# Side-chain replacements in a minibinder against a Flavobacteriales thioesterase

The target is a thioesterase from Flavobacteriales.

Target sequence: MSVYHYKFDVRWSDIDANKHLANSSYVAYCAQTRMAFMNTHHMGLKELSRWGIGPVILHERFSFFKEIYADQTVYVTAEVSGMSEDASIYQFVHKFYLPEGTHCATAEATGVWIDMMLRKSTTPPDDIVEVLNEFKSENTKVLTREDLRDLPFKPENVEAFHKQGTFAWRKNSEEK

Starting binder sequence: GLLKILKEILKHLPIIDFLIKIAIKLAQKSGDKEITEELKKLQKEVQKIHDTTWTMAEKVEEEERRRRGQ

Folding the sequences together gives this model.
Amino acid sequence: MSVYHYKFDVRWSDIDANKHLANSSYVAYCAQTRMAFMNTHHMGLKELSRWGIGPVILHERFSFFKEIYADQTVYVTAEVSGMSEDASIYQFVHKFYLPEGTHCATAEATGVWIDMMLRKSTTPPDDIVEVLNEFKSENTKVLTREDLRDLPFKPENVEAFHKQGTFAWRKNSEEK
Amino acid sequence: GLLKILKEILKHLPIIDFLIKIAIKLAQKSGDKEITEELKKLQKEVQKIHDTTWTMAEKVEEEERRRRGQ
């Protein structure tokens, strides 16, 4: 079982007005770590284009323990914390570390492989499955479609905002 | 220009690959082993064209970046 990591030198463009790493930068660092991981293992943009598939994130969650400042070096890890039996669903855990080992944050990203032609989830090629299996954590979960359905927050369409002339709106058609 | 056309080609090659996958499944269902193998060969050729086109696009993009960066 392996753990991938990627090094960042925190830039001033990555921080907020409080001189801490901005919340949006945590998302970006995780995404860049996943792309670097994929490139390193020959699953980069060329291979994804050839296979006609792409990874799509459905849910992310973060816990923040220690602030990260400009001009610090940060290491972001990647390991597979979940995968469905057909491998169409994946989940990564990313941990943010200072060089001395301080654990600053943990992120979890849950997503699916999408067939770009069908616009539906798909089992990725064996090439991808083999790499993901190598990077599983000790507590990797077997994910199911129910796990995706049970993710927090569901879409709740509302009446178009240009049509709302009151101080309140209805959440969905089942109000009452 | 050239880069735009190469990217357009790359956009369409996966569509051809997908159609070949469907044709392979249909040939397998009908039990036509010779046609199945020919379709698999065709799929490999399309994948090779994709990778070659990708490499050409990378070279053209790098050259355009150098001219703009001067």

All complexes described here are computed models, and every outcome is a prediction drawn from them, not a measurement.

## 1. K21F and H50I

The first mutant replaces binder Lys21 in helix 1 and His50 in helix 2. Neither has assignable contacts, because the starting design has no reliable placement on the target. The pair is predicted to be deleterious. The mutant cannot be placed reliably either, so contacts offer no explanation, and the start remains the running best.

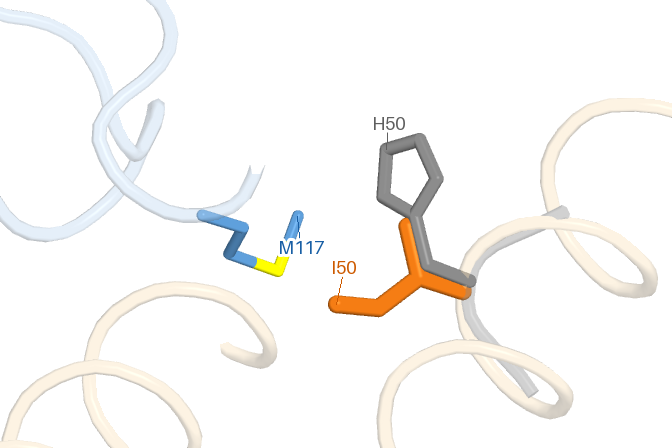
H50I near target Met117, with the old binder laid onto the new pose, the old side chain in gray, the new in orange and the target in blue. In every panel, a dashed line is a polar contact in that particular model; only those that persist from model to model count as bonds in the text.

## 2. Q47Y

Binder Gln47, in helix 2 and likewise without defined partners, becomes tyrosine. This mutant outperforms the start in silico and becomes the running best. Tyr47 rests against target Arg50 and Trp51. Its ring probably offers their flat guanidinium and indole groups a broader surface than glutamine can.

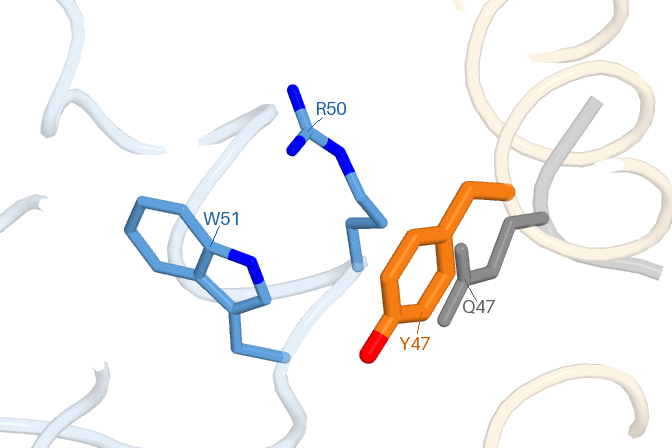
Q47Y with target Arg50 and Trp51.

## 3. P14V and T55D

Binder Pro14 in helix 1 grazes target Ser49, while Thr55 in helix 2 has no consistent partner. Replacing both is predicted to strengthen binding, and both replacements are carried forward. Val14 brushes target Ser49 and Met117, and Asp55 forms a salt bridge with target Lys46. The charge pair may help, as may removing proline from a helix, but their shares cannot be separated.

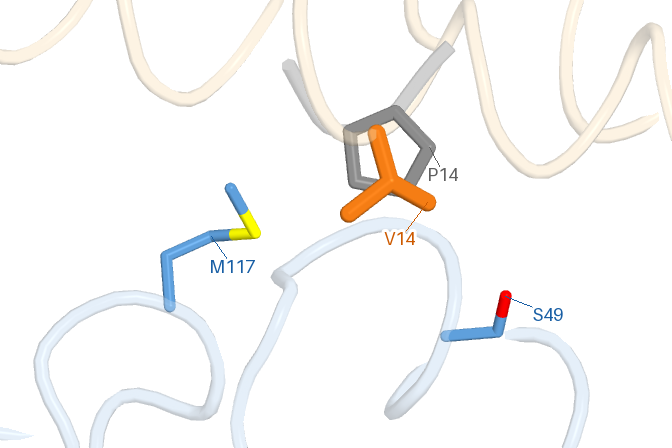
P14V with target Ser49 and Met117.

## 4. K21A

In the running best, binder Lys21 donates a hydrogen bond to the backbone of target Trp51. Shortening it to alanine is predicted to weaken binding, so lysine stays. Ala21 makes no lasting contact, presumably because a methyl group has neither the reach nor the donor that the bond requires.

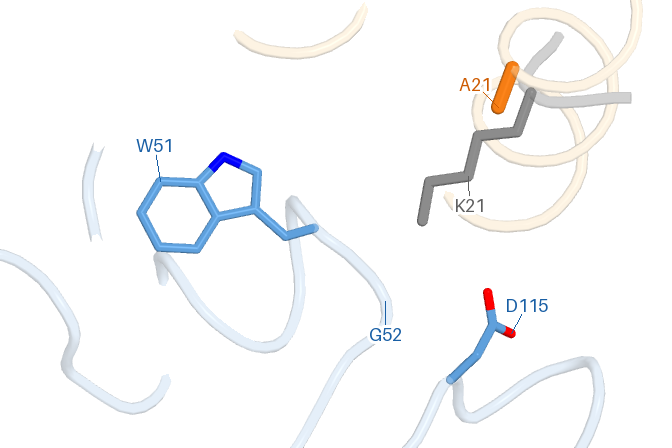
K21A with target Trp51, Gly52 and Asp115.

## 5. F18H and D51E

Binder Phe18 in helix 1 lies against target Met117 and Leu118. Binder Asp51 in helix 2 contacts target Lys46 and pairs with the charge of Arg50. The double replacement is predicted to destabilize the complex greatly and is dropped. No dependable binding geometry remains. Histidine may be too polar for the hydrophobic patch, or glutamate too long for the salt bridge.

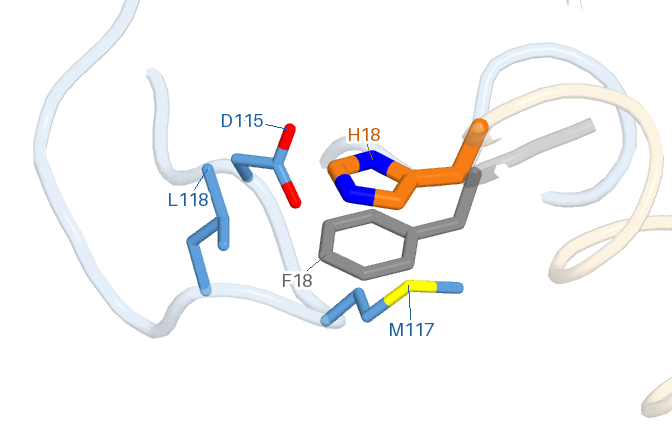
F18H with target Asp115, Met117 and Leu118.

## 6. D51Y

Binder Asp51, the salt-bridge partner of target Arg50, now changes alone. The mutant underperforms the running best by a wide margin in silico. Its position on the target is uncertain, but tyrosine plausibly fails by removing a negative charge and adding bulk beside two basic target residues.

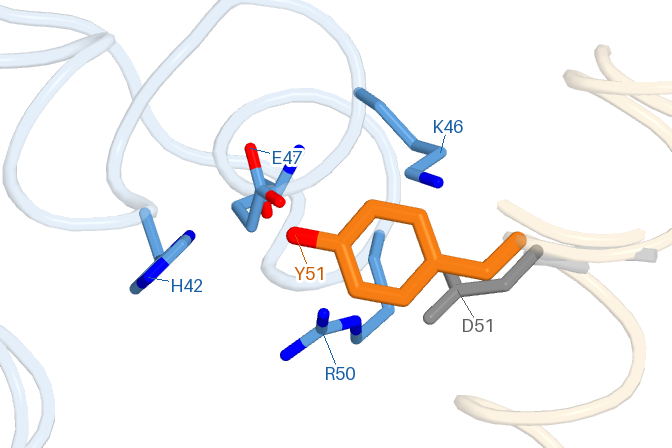
D51Y laid onto the earlier design's pose, with target His42, Lys46, Glu47 and Arg50.

## 7. K21H and W54E

Binder Lys21 bonds to the backbone of target Trp51, and binder Trp54 in helix 2 covers target Leu45, Lys46 and Ser49. Replacing the two is predicted to be strongly deleterious, and neither change is kept. The model yields no settled arrangement. Histidine's shorter reach and the loss of the broad indole surface could each contribute.

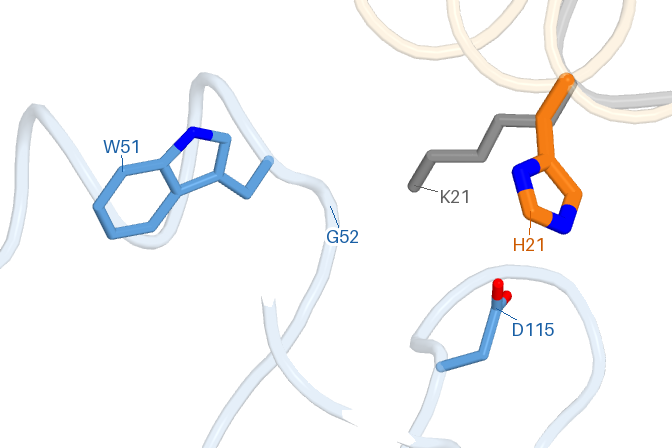
K21H laid onto the earlier design's pose, with target Trp51, Gly52 and Asp115.

## 8. V14A, I15L and Q28E

All three replacements fall in binder helix 1. Val14 lightly touches target Ser49 and Met117, Ile15 skims Met117, and Gln28 has no regular partner. The combination is predicted to be roughly neutral, leaving the running best unchanged. Ala14 keeps only a slight contact with target Met117, Leu15 sits more fully against it, and Glu28 remains unengaged. These positions may be tolerant, or small effects may cancel.

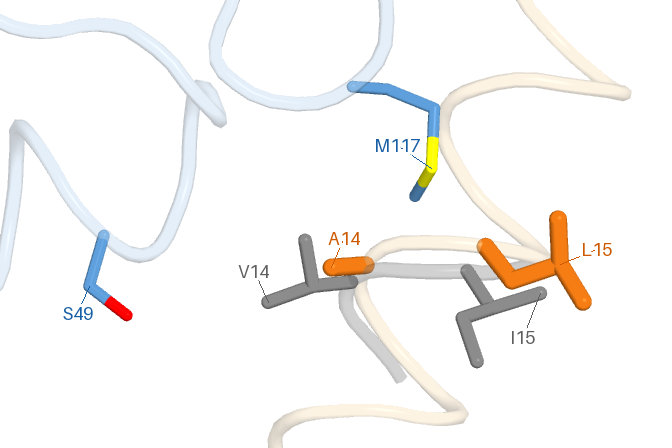
I15L and V14A with target Ser49 and Met117.

## 9. I15V and D55R

Binder Ile15 just reaches target Met117, while binder Asp55 pairs with target Lys46. This mutant is predicted to weaken binding sharply and is set aside. Val15 nestles against Met117, but Arg55 brings a positive charge close to Lys46. Exchanging attraction for repulsion is the likelier cause, although D55R is not tested alone.

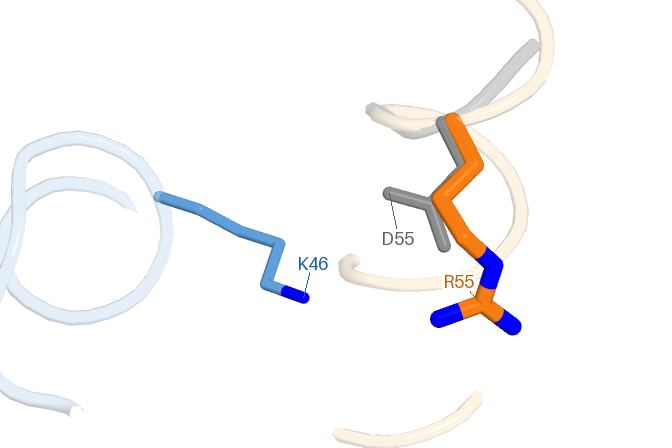
D55R with target Lys46.

## 10. F18V

Valine replaces binder Phe18, whose ring spans target Met117 and Leu118. In silico, the mutant severely underperforms the running best. Val18 loses Leu118 and retains only a glancing contact with Met117. Hydrophobic character alone thus seems insufficient: the side chain must also be large enough to reach across the patch.

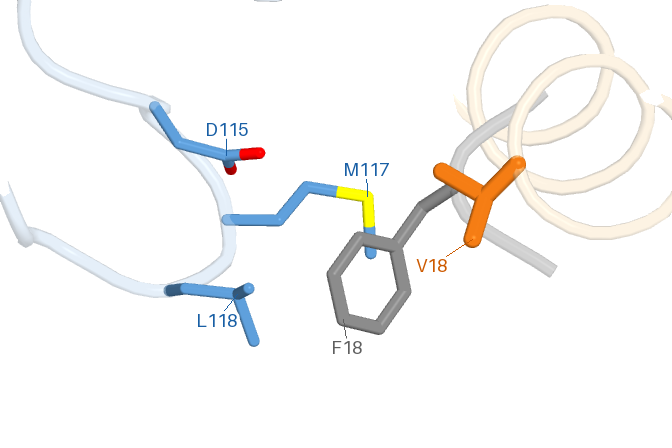
F18V with target Asp115, Met117 and Leu118.

## 11. I15L and D51Y

This mutant alters binder Ile15, at the edge of target Met117, and binder Asp51, which engages target Lys46 and Arg50. A large destabilization of the complex is predicted, and the running best stands. No trustworthy placement emerges. D51Y behaves similarly alone, so it probably accounts for the loss, which Leu15 does not offset.

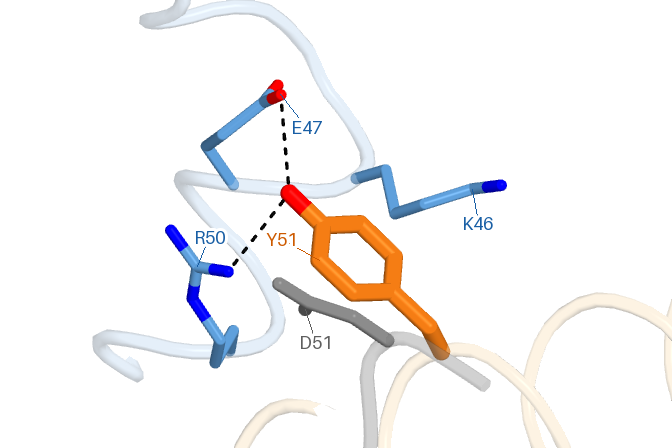
D51Y with target Lys46, Glu47 and Arg50.

## 12. D51V, W54Y and D55P

In binder helix 2, Asp51 and Asp55 form salt bridges with target Arg50 and Lys46, respectively, and Trp54 lies over target Leu45, Lys46 and Ser49. Replacing all three is predicted to be highly deleterious, and none is retained. The mutant's contacts cannot be assigned. Losing both acids, shrinking the aromatic ring and putting proline in a helix are all plausible causes.

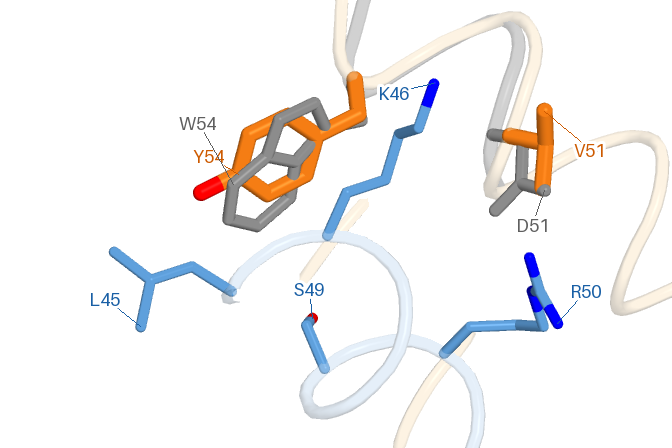
W54Y and D51V laid onto the earlier design's pose, with target Leu45, Lys46, Ser49 and Arg50.

## 13. D17L, K21R and K40R

In binder helix 1, Asp17 grazes target Arg50 and Trp51, and Lys21 bonds to the Trp51 backbone. Binder Lys40 in helix 2 has no persistent contact. Together the replacements are predicted to be beneficial, and all three enter the running best.

Leu17 now packs against target Arg50, as does the unchanged binder Asp51. Arg21 keeps the backbone hydrogen bond and adds a salt bridge with target Asp115, while binder Arg40 stays unengaged. Closer packing and the added charge pair may both help, but no single replacement can be credited.

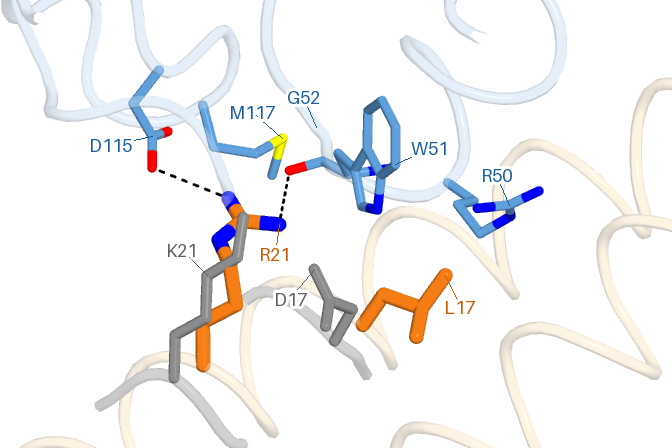
K21R and D17L with target Arg50, Trp51, Gly52, Asp115 and Met117.

## 14. F18L, R21W and W54Q

Binder Phe18 meets target Met117 and Leu118, Arg21 links target Trp51 and Asp115, and Trp54 covers target Leu45, Lys46 and Ser49. The triple replacement is predicted to weaken binding greatly and is discarded. The binder has no well-defined position, possibly because it gives up two aromatic surfaces and a polar anchor at once.

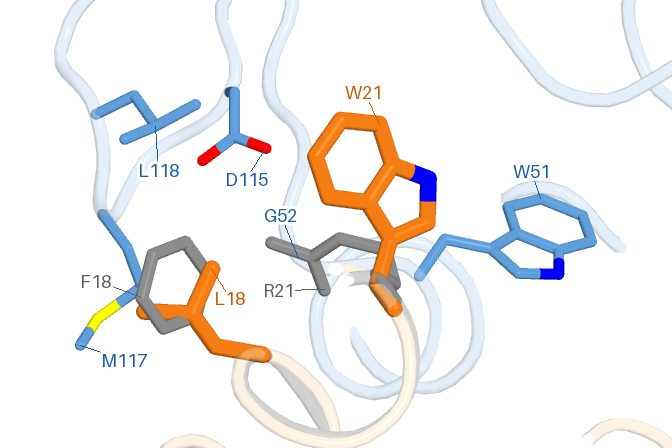
R21W and F18L laid onto the earlier design's pose, with target Trp51, Gly52, Asp115, Met117 and Leu118.

## 15. L17I, R21K and H50F

Binder Leu17 leans on target Arg50, and Arg21 engages target Trp51 and Asp115. Binder His50 fits against target Lys46, Ser49 and Arg50, with a hydrogen bond to Ser49. The mutant underperforms badly in silico and is not carried forward.

Ile17 scarcely reaches Arg50, whereas Lys21 preserves both of arginine's interactions. Phe50 still meets target Ser49 and Arg50 but loses Lys46 and the hydrogen bond, which a phenyl ring cannot supply. The contacts therefore point toward binder positions 50 and 17, without distinguishing between them.

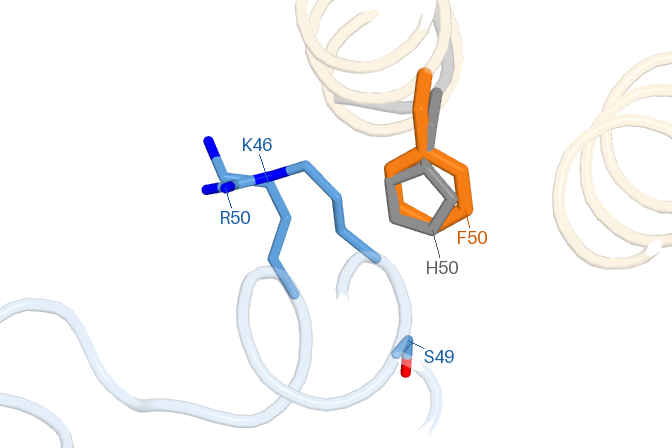
H50F with target Lys46, Ser49 and Arg50.

## 16. Y47I and W54H

Binder Tyr47 rests on target Arg50 and Trp51, and Trp54 on target Leu45, Lys46 and Ser49. These replacements are predicted to destabilize the complex substantially, so neither is kept. Ile47 loses Trp51, and His54 loses Ser49. Elsewhere, binder Arg21 loses its salt bridge with target Asp115, and binder Asp51 no longer packs against target Arg50. The two large rings may therefore help seat the wider interface.

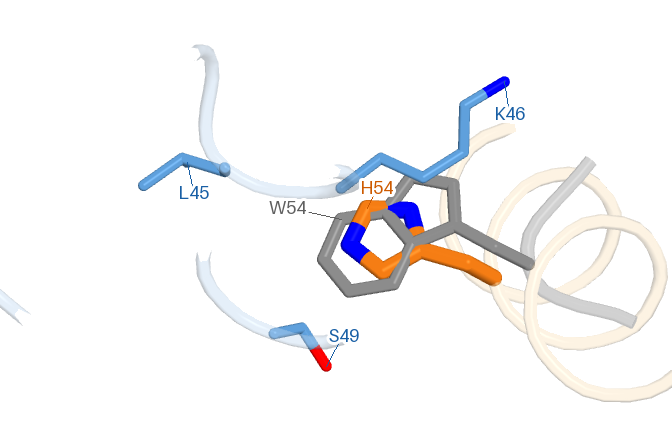
W54H with target Leu45, Lys46 and Ser49.

## What the target favors

The best design overall is mutant 13, which carries P14V, D17L, K21R, K40R, Q47Y and T55D. It far outperforms the start in silico, and its interface is modeled with confidence.

Final binder sequence: GLLKILKEILKHLVIILFLIRIAIKLAQKSGDKEITEELRKLQKEVYKIHDTTWDMAEKVEEEERRRRGQ

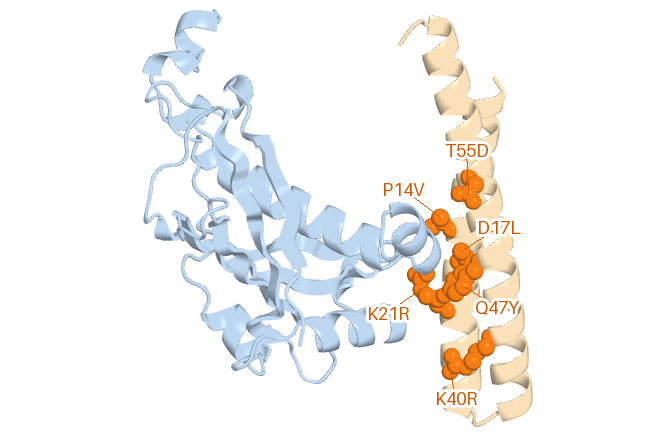
The final complex, with the target in pale blue, the binder in pale orange and side chains that differ from the start as orange spheres.

On binder helix 2, the predictions favor aspartates at 51 and 55, facing target Arg50 and Lys46. They also favor large aromatics, with Tyr47 against target Arg50 and Trp51, and Trp54 over target Leu45, Lys46 and Ser49. Binder His50 supplies a ring that can also hydrogen-bond to Ser49, although the evidence for positions 50, 54 and 55 comes only from combined replacements.

On helix 1, they favor Phe18 across target Met117 and Leu118, leucine at 17 against target Arg50, and a long, positive hydrogen-bond donor at 21 that reaches target Asp115 and the Trp51 backbone. Binder positions 14, 15 and 28 appear more permissive.

The changes to avoid, according to these models, are shrinking the aromatic side chains, truncating position 21, putting a bulky neutral ring at 51 and placing positive charge at 55 beside target Lys46.